Side-chain swaps in a minibinder directed at a phage tail assembly protein

A threonine on a helix of the target, a phage tail assembly protein, offered a polar foothold among largely hydrophobic neighbours and hydrogen-bonded to the backbone of a 69-residue minibinder. All structures and effects described here were predicted by computation, and none was tested experimentally.

Target sequence: MSHTENQENKETIQKVASETISSLKIEHGQDLRKLTLPANEDETEFIEVMAVVPKRKIIGQYQKYERIDPLKAQEIVVKNCVLTDKEKVLADDGLFYSAFTALTELMPIRQGKSERA

Starting binder sequence: NYLFFALRKKGKLYKVKVDEKGTEFTIAYKEGDEWIPYPATAEELEKITGLSAKEALEAAKEFRRLLNQ

This is the structural model for those sequences.
Amino acid sequence: MSHTENQENKETIQKVASETISSLKIEHGQDLRKLTLPANEDETEFIEVMAVVPKRKIIGQYQKYERIDPLKAQEIVVKNCVLTDKEKVLADDGLFYSAFTALTELMPIRQGKSERA
Amino acid sequence: NYLFFALRKKGKLYKVKVDEKGTEFTIAYKEGDEWIPYPATAEELEKITGLSAKEALEAAKEFRRLLNQ
Repeated sequence: MSHTENQENKETIQKVASETISSLKIEHGQDLRKLTLPANEDETEFIEVMAVVPKRKIIGQYQKYERIDPLKAQEIVVKNCVLTDKEKVLADDGLFYSAFTALTELMPIRQGKSERA
Repeated sequence: NYLFFALRKKGKLYKVKVDEKGTEFTIAYKEGDEWIPYPATAEELEKITGLSAKEALEAAKEFRRLLNQ
């Protein structure tokens, strides 16, 4: 045991934490998002979770189940797109629906326009 | 419920999950789209991360703190 060893471990802890953020950015790029979710009914406490923008594969699975089993469709989006605190979000209805709503707003859906030629 | 951190070592992405009480941890590495279980012993944890089990919990908490900044 030594003071030097403890200082080195503190630095390693900070390095590992910073590398986690960097690894998520490398893996997901511009799709990485931070969601701020109300943690209580009064919406005075919040948690923040990392998530990814739902892409074509996940959107397709959502649409497949949307009419058949809406809860499964919602769970597919949240389970696949929330990266941190996933079990907490899936277990709490308030966090779950807040995350689902935020993720649907992130879906890359653009309004097309048409005109008679 | 758990906290986690991840790091890249020798081209592989490892994820370490630690429960909130710091009593258990798991290790996995990513192969394609799958997470492959890795031996979750103190020796393997230190080999990959340079951290003890207690320090791994601290690293997961520090990642959470940085996320909330």

That threonine, target T20, bonded to A6 in the binder's first strand. The binder's second helix lay along target I13, A17 and I21 and reached target E48, M50 and D85. Each variant carried swaps in the binder and was compared with the current lead, initially the starting design.

(1) F63W+R64F+L66T was predicted to reduce binding sharply. In the binder's second helix, F63 had nestled among target A17, T20, I21, L24 and T84, R64 had formed a salt bridge with target D85, and L66 had covered target A17 and I21. The variant could not be placed reliably, leaving crowding, lost charge pairing and reduced hydrophobic cover as possible causes.

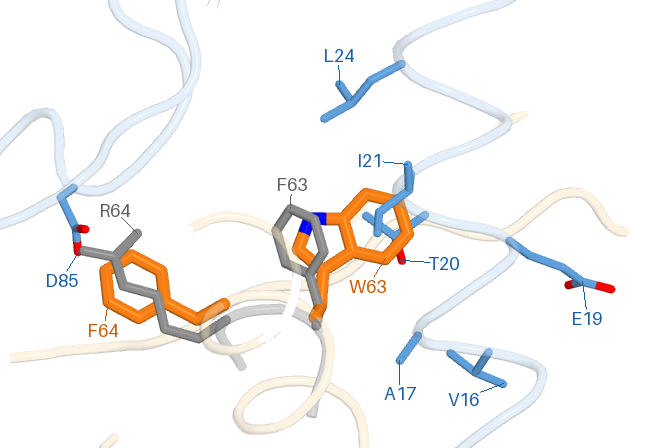
F63W+R64F on the earlier design's pose, with old side chains gray, new ones orange, and target residues including T20, I21 and D85 blue. The close-ups each come from a single predicted structure, whose polar contacts are dashed; only those that persist from model to model count as bonds in the text.

(2) Modelling placed F4S+E62Y+F63L below the current lead. Binder F4, in the first strand, had joined F63 against target T84, while binder E62 had rested on target A17. No dependable pose emerged, but replacing two aromatic rings with smaller groups may have left the interface underfilled.

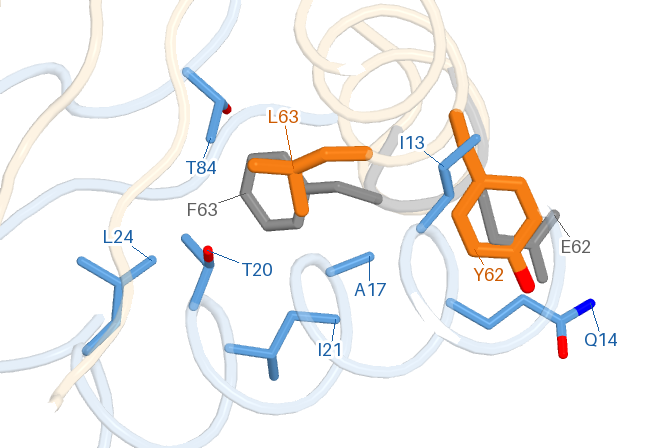
E62Y+F63L beside target A17, T20, I21 and L24.

(3) The W35P+P37M+N68Y variant was predicted to bind much more tightly and became the current lead. Near the end of the second helix, binder N68 had only grazed target E48, whereas tyrosine lay against target I47 and E48 and hydrogen-bonded to the latter's backbone. Binder F4 also gained target T20, while binder E55 lost its bond to target N9. Positions 35 and 37, in the binder's fourth strand, made no persistent contact before or after, but could have acted through the fold.

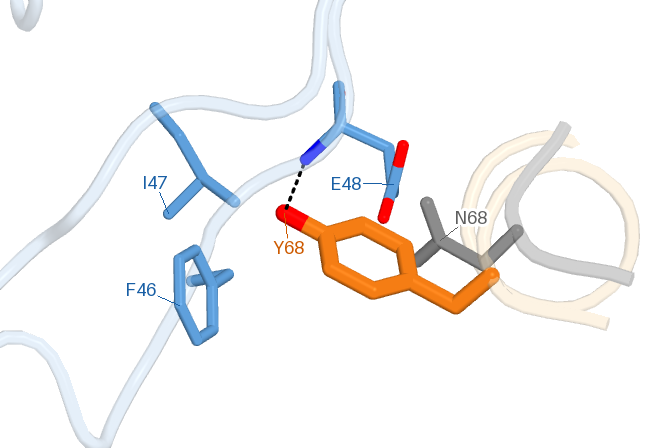
N68Y with target F46, I47 and E48.

(4) For E55D+L66P+Y68D, the computed consequence was a large loss of binding. Binder E55 had scarcely reached the target, but L66 had met target A17 and S18, and Y68 had met target I47 and E48. The new arrangement was uncertain. Proline may have disrupted the second helix, and aspartate may have been repelled by target E48.

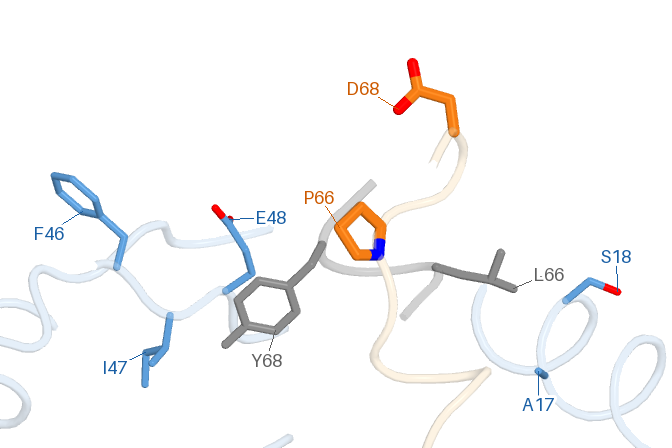
L66P+Y68D on the earlier design's pose, near target A17, S18, I47 and E48.

(5) In the calculations, R8E+F63I weakened binding greatly. Binder R8, in the first strand, had leaned on target S23 and I26, and binder F63 on target A17, T20 and I21. Without a reliable pose, the charge reversal and the exchange of a flat ring for a branched side chain both remained plausible causes.

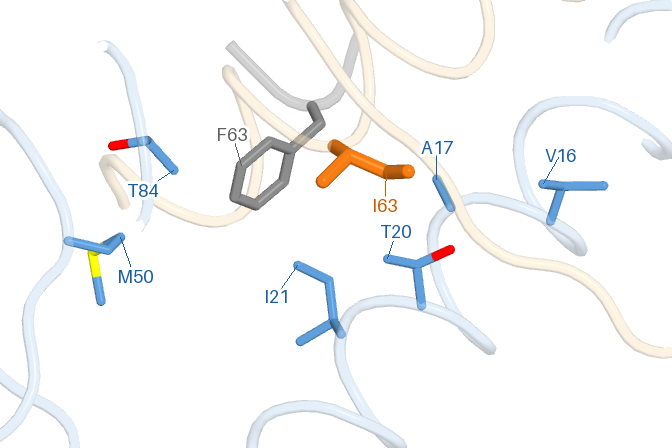
F63I amid target A17, T20 and I21.

(6) Modelled with the target, F5W+L66E appeared a far weaker binder. First-strand F5 had contacted target V16, and binder L66 had covered target A17 and S18. The new contacts were unresolved, although tryptophan might have been too bulky, and glutamate would be costly to strip of water against an alanine.

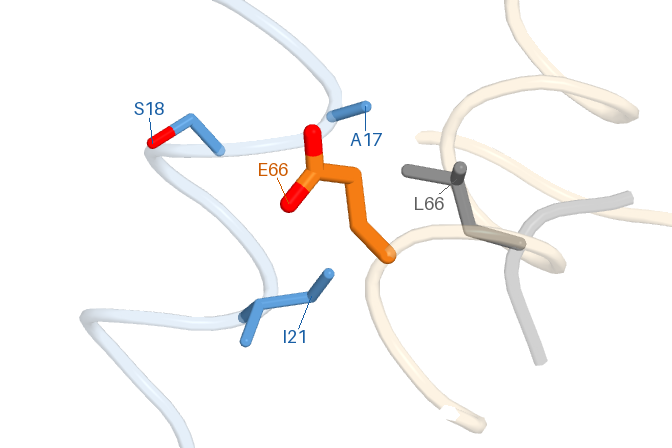
L66E next to target A17, S18 and I21.

(7) In this binder, Y2R+L67F was predicted to reduce binding severely. Binder Y2, in a loop, had rested on target E87, whereas arginine only brushed target D85 and E87 despite its complementary charge. Binder F67 kept leucine's packing partners and added target V49, but lost a backbone hydrogen bond to target K34. Binder Y68 gained a bond to target D85, while binder K17 approached the like-charged target K86. The added contacts apparently did not offset the costs.

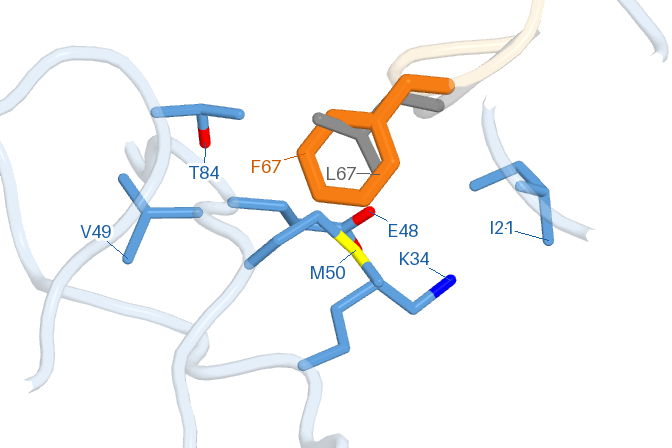
L67F with target K34, E48, V49 and M50.

(8) The prediction for F4L+L51D fell far below the current lead. Binder F4 had spanned target T20, L24 and T84, and binder L51, in a loop, had touched target V16. No trustworthy complex was obtained. A shorter reach at the first site and a charge at the second could each have eroded hydrophobic packing.

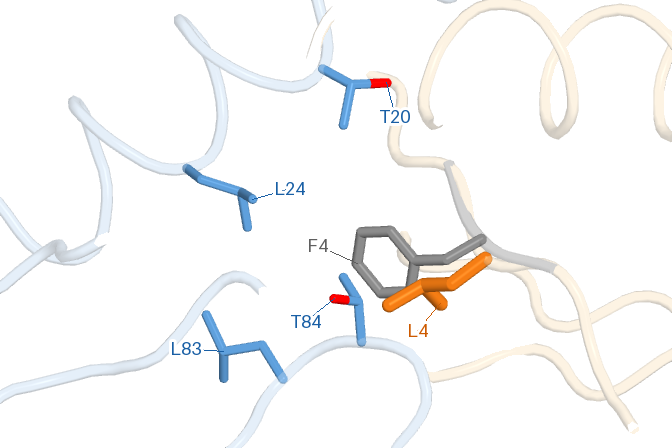
F4L on the earlier design's pose, among target T20, L24, L83 and T84.

(9) The A6N+L7V+E62D variant was expected to bind much less tightly. Binder A6 had made the backbone bond to target T20, L7 had skimmed target V16 and S23, and E62 had lain against target Q14 and A17. The variant's placement was doubtful. Since a backbone bond needs no particular side chain, any harm from asparagine may have come through crowding or altered strand geometry.

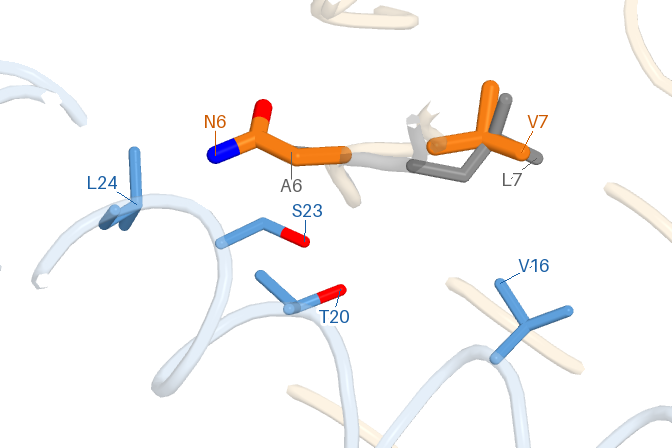
A6N+L7V on the earlier design's pose, alongside target V16, T20 and S23.

(10) For S52T+Y68N, the computed consequence was little change, and the current lead was retained. Binder loop position 52 made no steady contact in either form. Binder N68 lost target I47 but kept the packing and backbone bond with target E48, while binder E55 gained target I13. This suggested that the tyrosine ring alone did not explain the gain in variant 3.

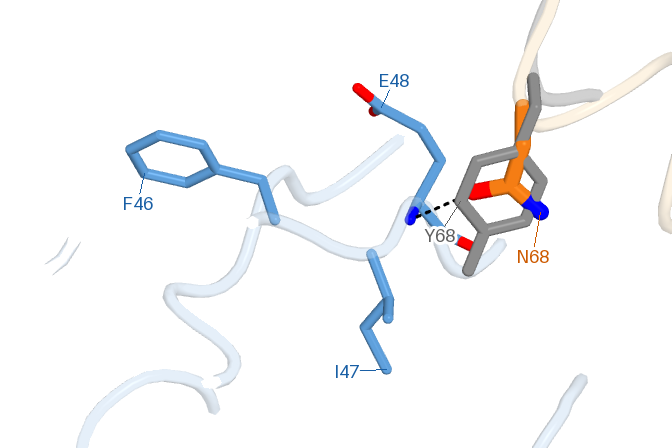
Y68N beside target F46, I47 and E48.

(11) In the calculations, K15Q+L51Q+E62S weakened binding substantially. Binder K15, in the second strand, had lightly touched target L24, H28 and L83, while binder L51 and E62 had packed along the target helix. No pose was dependable, but a polar replacement for the leucine facing target V16 was again a possible liability.

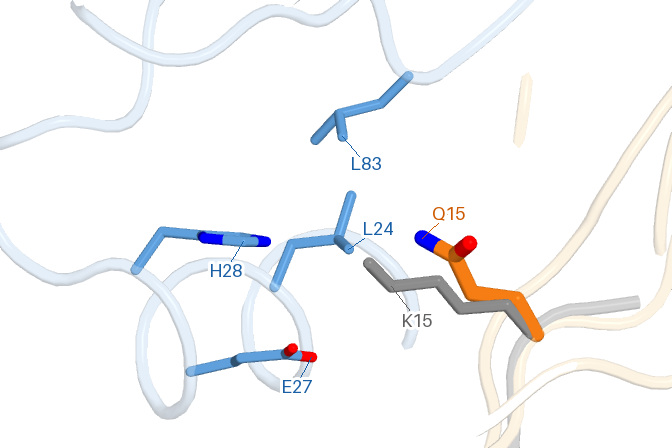
K15Q on the earlier design's pose, near target L24, E27, H28 and L83.

(12) The modelled F5W+R8D+F63H variant appeared a much weaker binder. The original residues had contacted a stretch of the target from V16 to I26, and their replacements could not be located with confidence. Histidine retained a ring at binder position 63, but a smaller, more polar one that may have suited target A17 and I21 poorly.

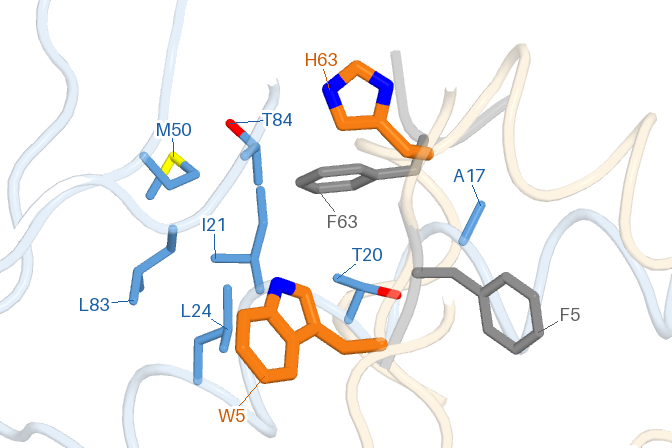
F5W+F63H on the earlier design's pose, with target A17, T20, I21 and L24.

(13) L7V+Y68F was predicted to boost binding greatly and became the current lead. Binder V7 settled against target V16, which leucine had only skimmed. Binder F68 gave up tyrosine's backbone bond and lodged among target K34, E48, V49, M50 and T84, perhaps because a ring without a hydroxyl was easier to bury. The pose shifted: binder F63 gained target L24, L66 gained target I21 and N1 bonded to target D85, while binder F4 left target T20 and T84. Neither swap was tested alone.

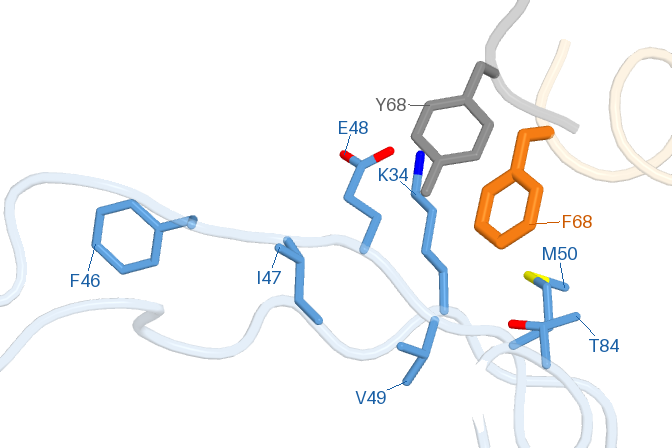
Y68F among target K34, E48, V49, M50 and T84.

(14) Modelling placed K17D+F63V+F68N far below the current lead. Binder position 17, in the second strand, lost its salt bridge to target E87. Binder V63 no longer reached target I21 or L24, and N68 made only glancing contacts. The links from binder N1 and R64 to target D85 also disappeared, so both packing and charge pairing probably suffered.

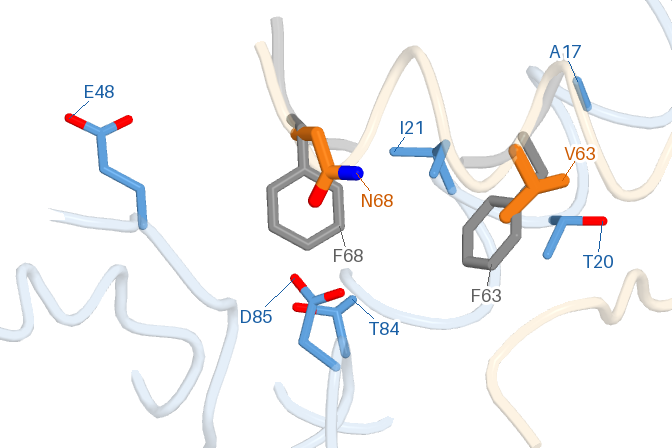
F63V+F68N near target A17, T20, E48 and T84, with the old binder superposed on the new pose.

(15) The E31K+F68N variant was predicted to bind far less tightly. Binder position 31, in the third strand, had no lasting contact either way. Binder N68 bonded to the backbone of target E48 but abandoned the ring's other partners, while binder V7 lost target V16 and F63 lost target L24. This suggested that F68 supported the shifted pose, although an effect of the charge reversal was not excluded.

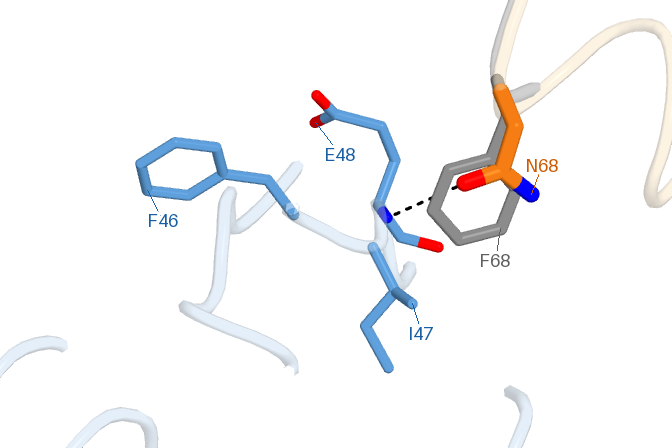
F68N by target F46, I47 and E48, with the old binder superposed on the new pose.

(16) For R8D+L51V+L67M, the computed consequence was a large loss. Binder R8 and L51 had made only marginal contacts, whereas L67 had sat against target I21, L24 and M50. Flexible methionine may have filled that hydrophobic patch less well, but no reliable pose was available to support this.

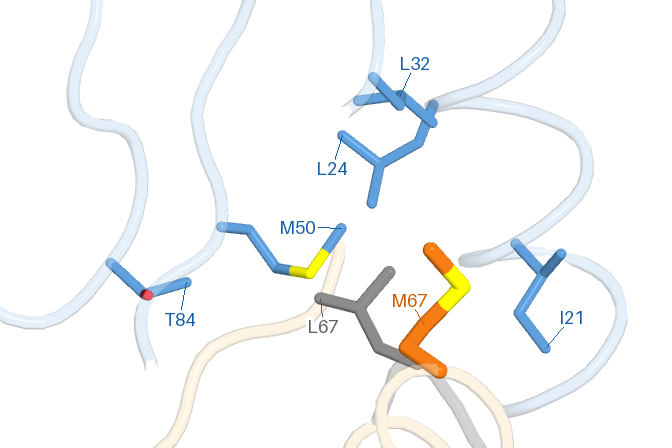
L67M with target I21, L24, L32 and M50.

(17) In the calculations, K17E+L51Y+E55D weakened binding sharply. Binder K17 had paired with target E87, L51 had grazed target T12 and V16, and E55 had lain on target N9 and I13. The resulting geometry was unclear. Repulsion from target E87, tyrosine's bulk and aspartate's shorter reach were all candidate explanations.

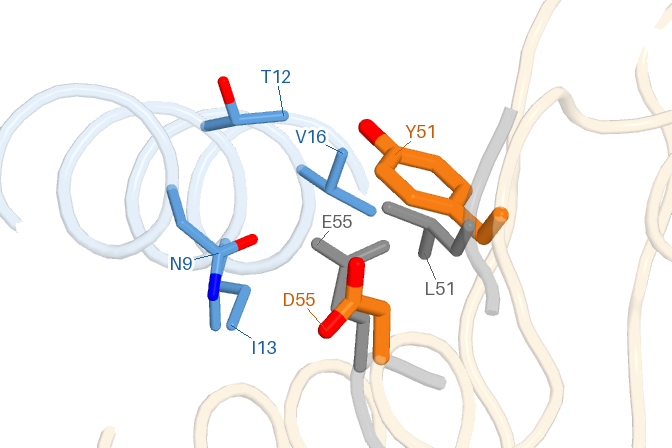
L51Y+E55D alongside target N9, T12, I13 and V16.

(18) Modelled in the complex, E62S+F63M appeared a far weaker binder. Binder S62 traded packing on target A17 for a hydrogen bond to target Q14. Binder M63 retained target A17, T20 and I21 but lost L24, which binder F4 picked up. The new contacts seemingly failed to replace the packing lost from the second helix.

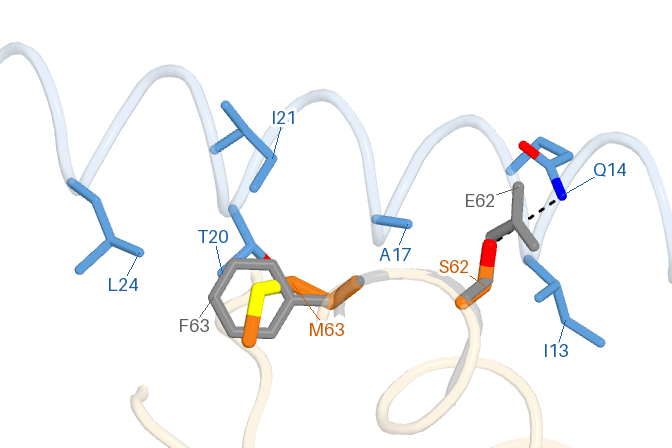
E62S+F63M beside target Q14, A17, T20, I21 and L24.

(19) In this binder, F4Y+E62K was predicted to reduce binding greatly. Binder F4 had pressed against target L83, whereas tyrosine only brushed that area, possibly because its hydroxyl resisted burial. Binder K62 kept target A17 and added a hydrogen bond to target Q14, so its contacts did not explain the loss.

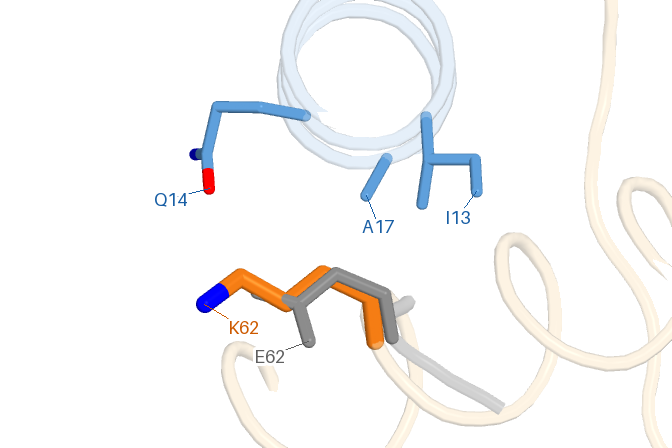
E62K with target I13, Q14 and A17.

The best design overall was variant 13, which carried L7V+W35P+P37M+N68F relative to the start. It was predicted to bind far better than the starting design, through a confidently modelled interface.

Final binder sequence: NYLFFAVRKKGKLYKVKVDEKGTEFTIAYKEGDEPIMYPATAEELEKITGLSAKEALEAAKEFRRLLFQ

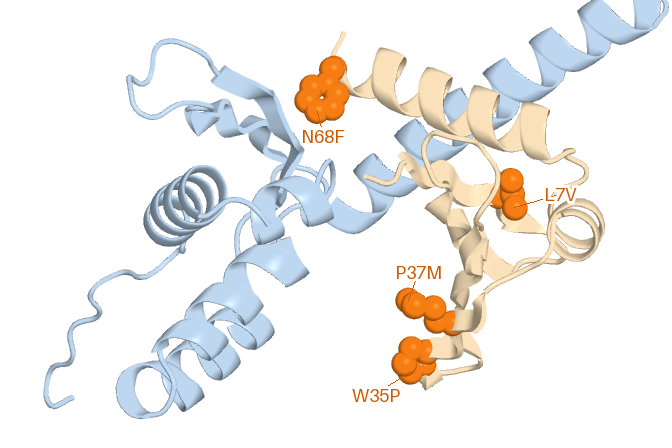
The whole final complex, with the target pale blue, the binder pale orange and side chains differing from the start as orange spheres.

Overall, the predictions favored a hydrophobic face on the binder's second helix: phenylalanine at 63 against target A17, T20, I21 and L24, leucines at 66 and 67 around target I21, and phenylalanine at 68 beside target V49 and M50. In the binder's first strand, they favored F4 against target L83, F5 and V7 against target V16, and a small A6 with its backbone bonded to target T20. Around this core, binder K17 and R64 complemented target E87 and D85, with binder Y2 also resting on target E87 and glutamates 55 and 62 lying along the target helix. Binder P35 and M37 accompanied a large predicted gain without an evident contact role.

The predictions disfavored variants that replaced binder F63, put polar residues or proline at hydrophobic contacts, or placed an acid opposite target E87. Extra hydrogen bonds did not rescue variants that lost packing. Because every variant combined swaps, these preferences remained inferences about the individual positions.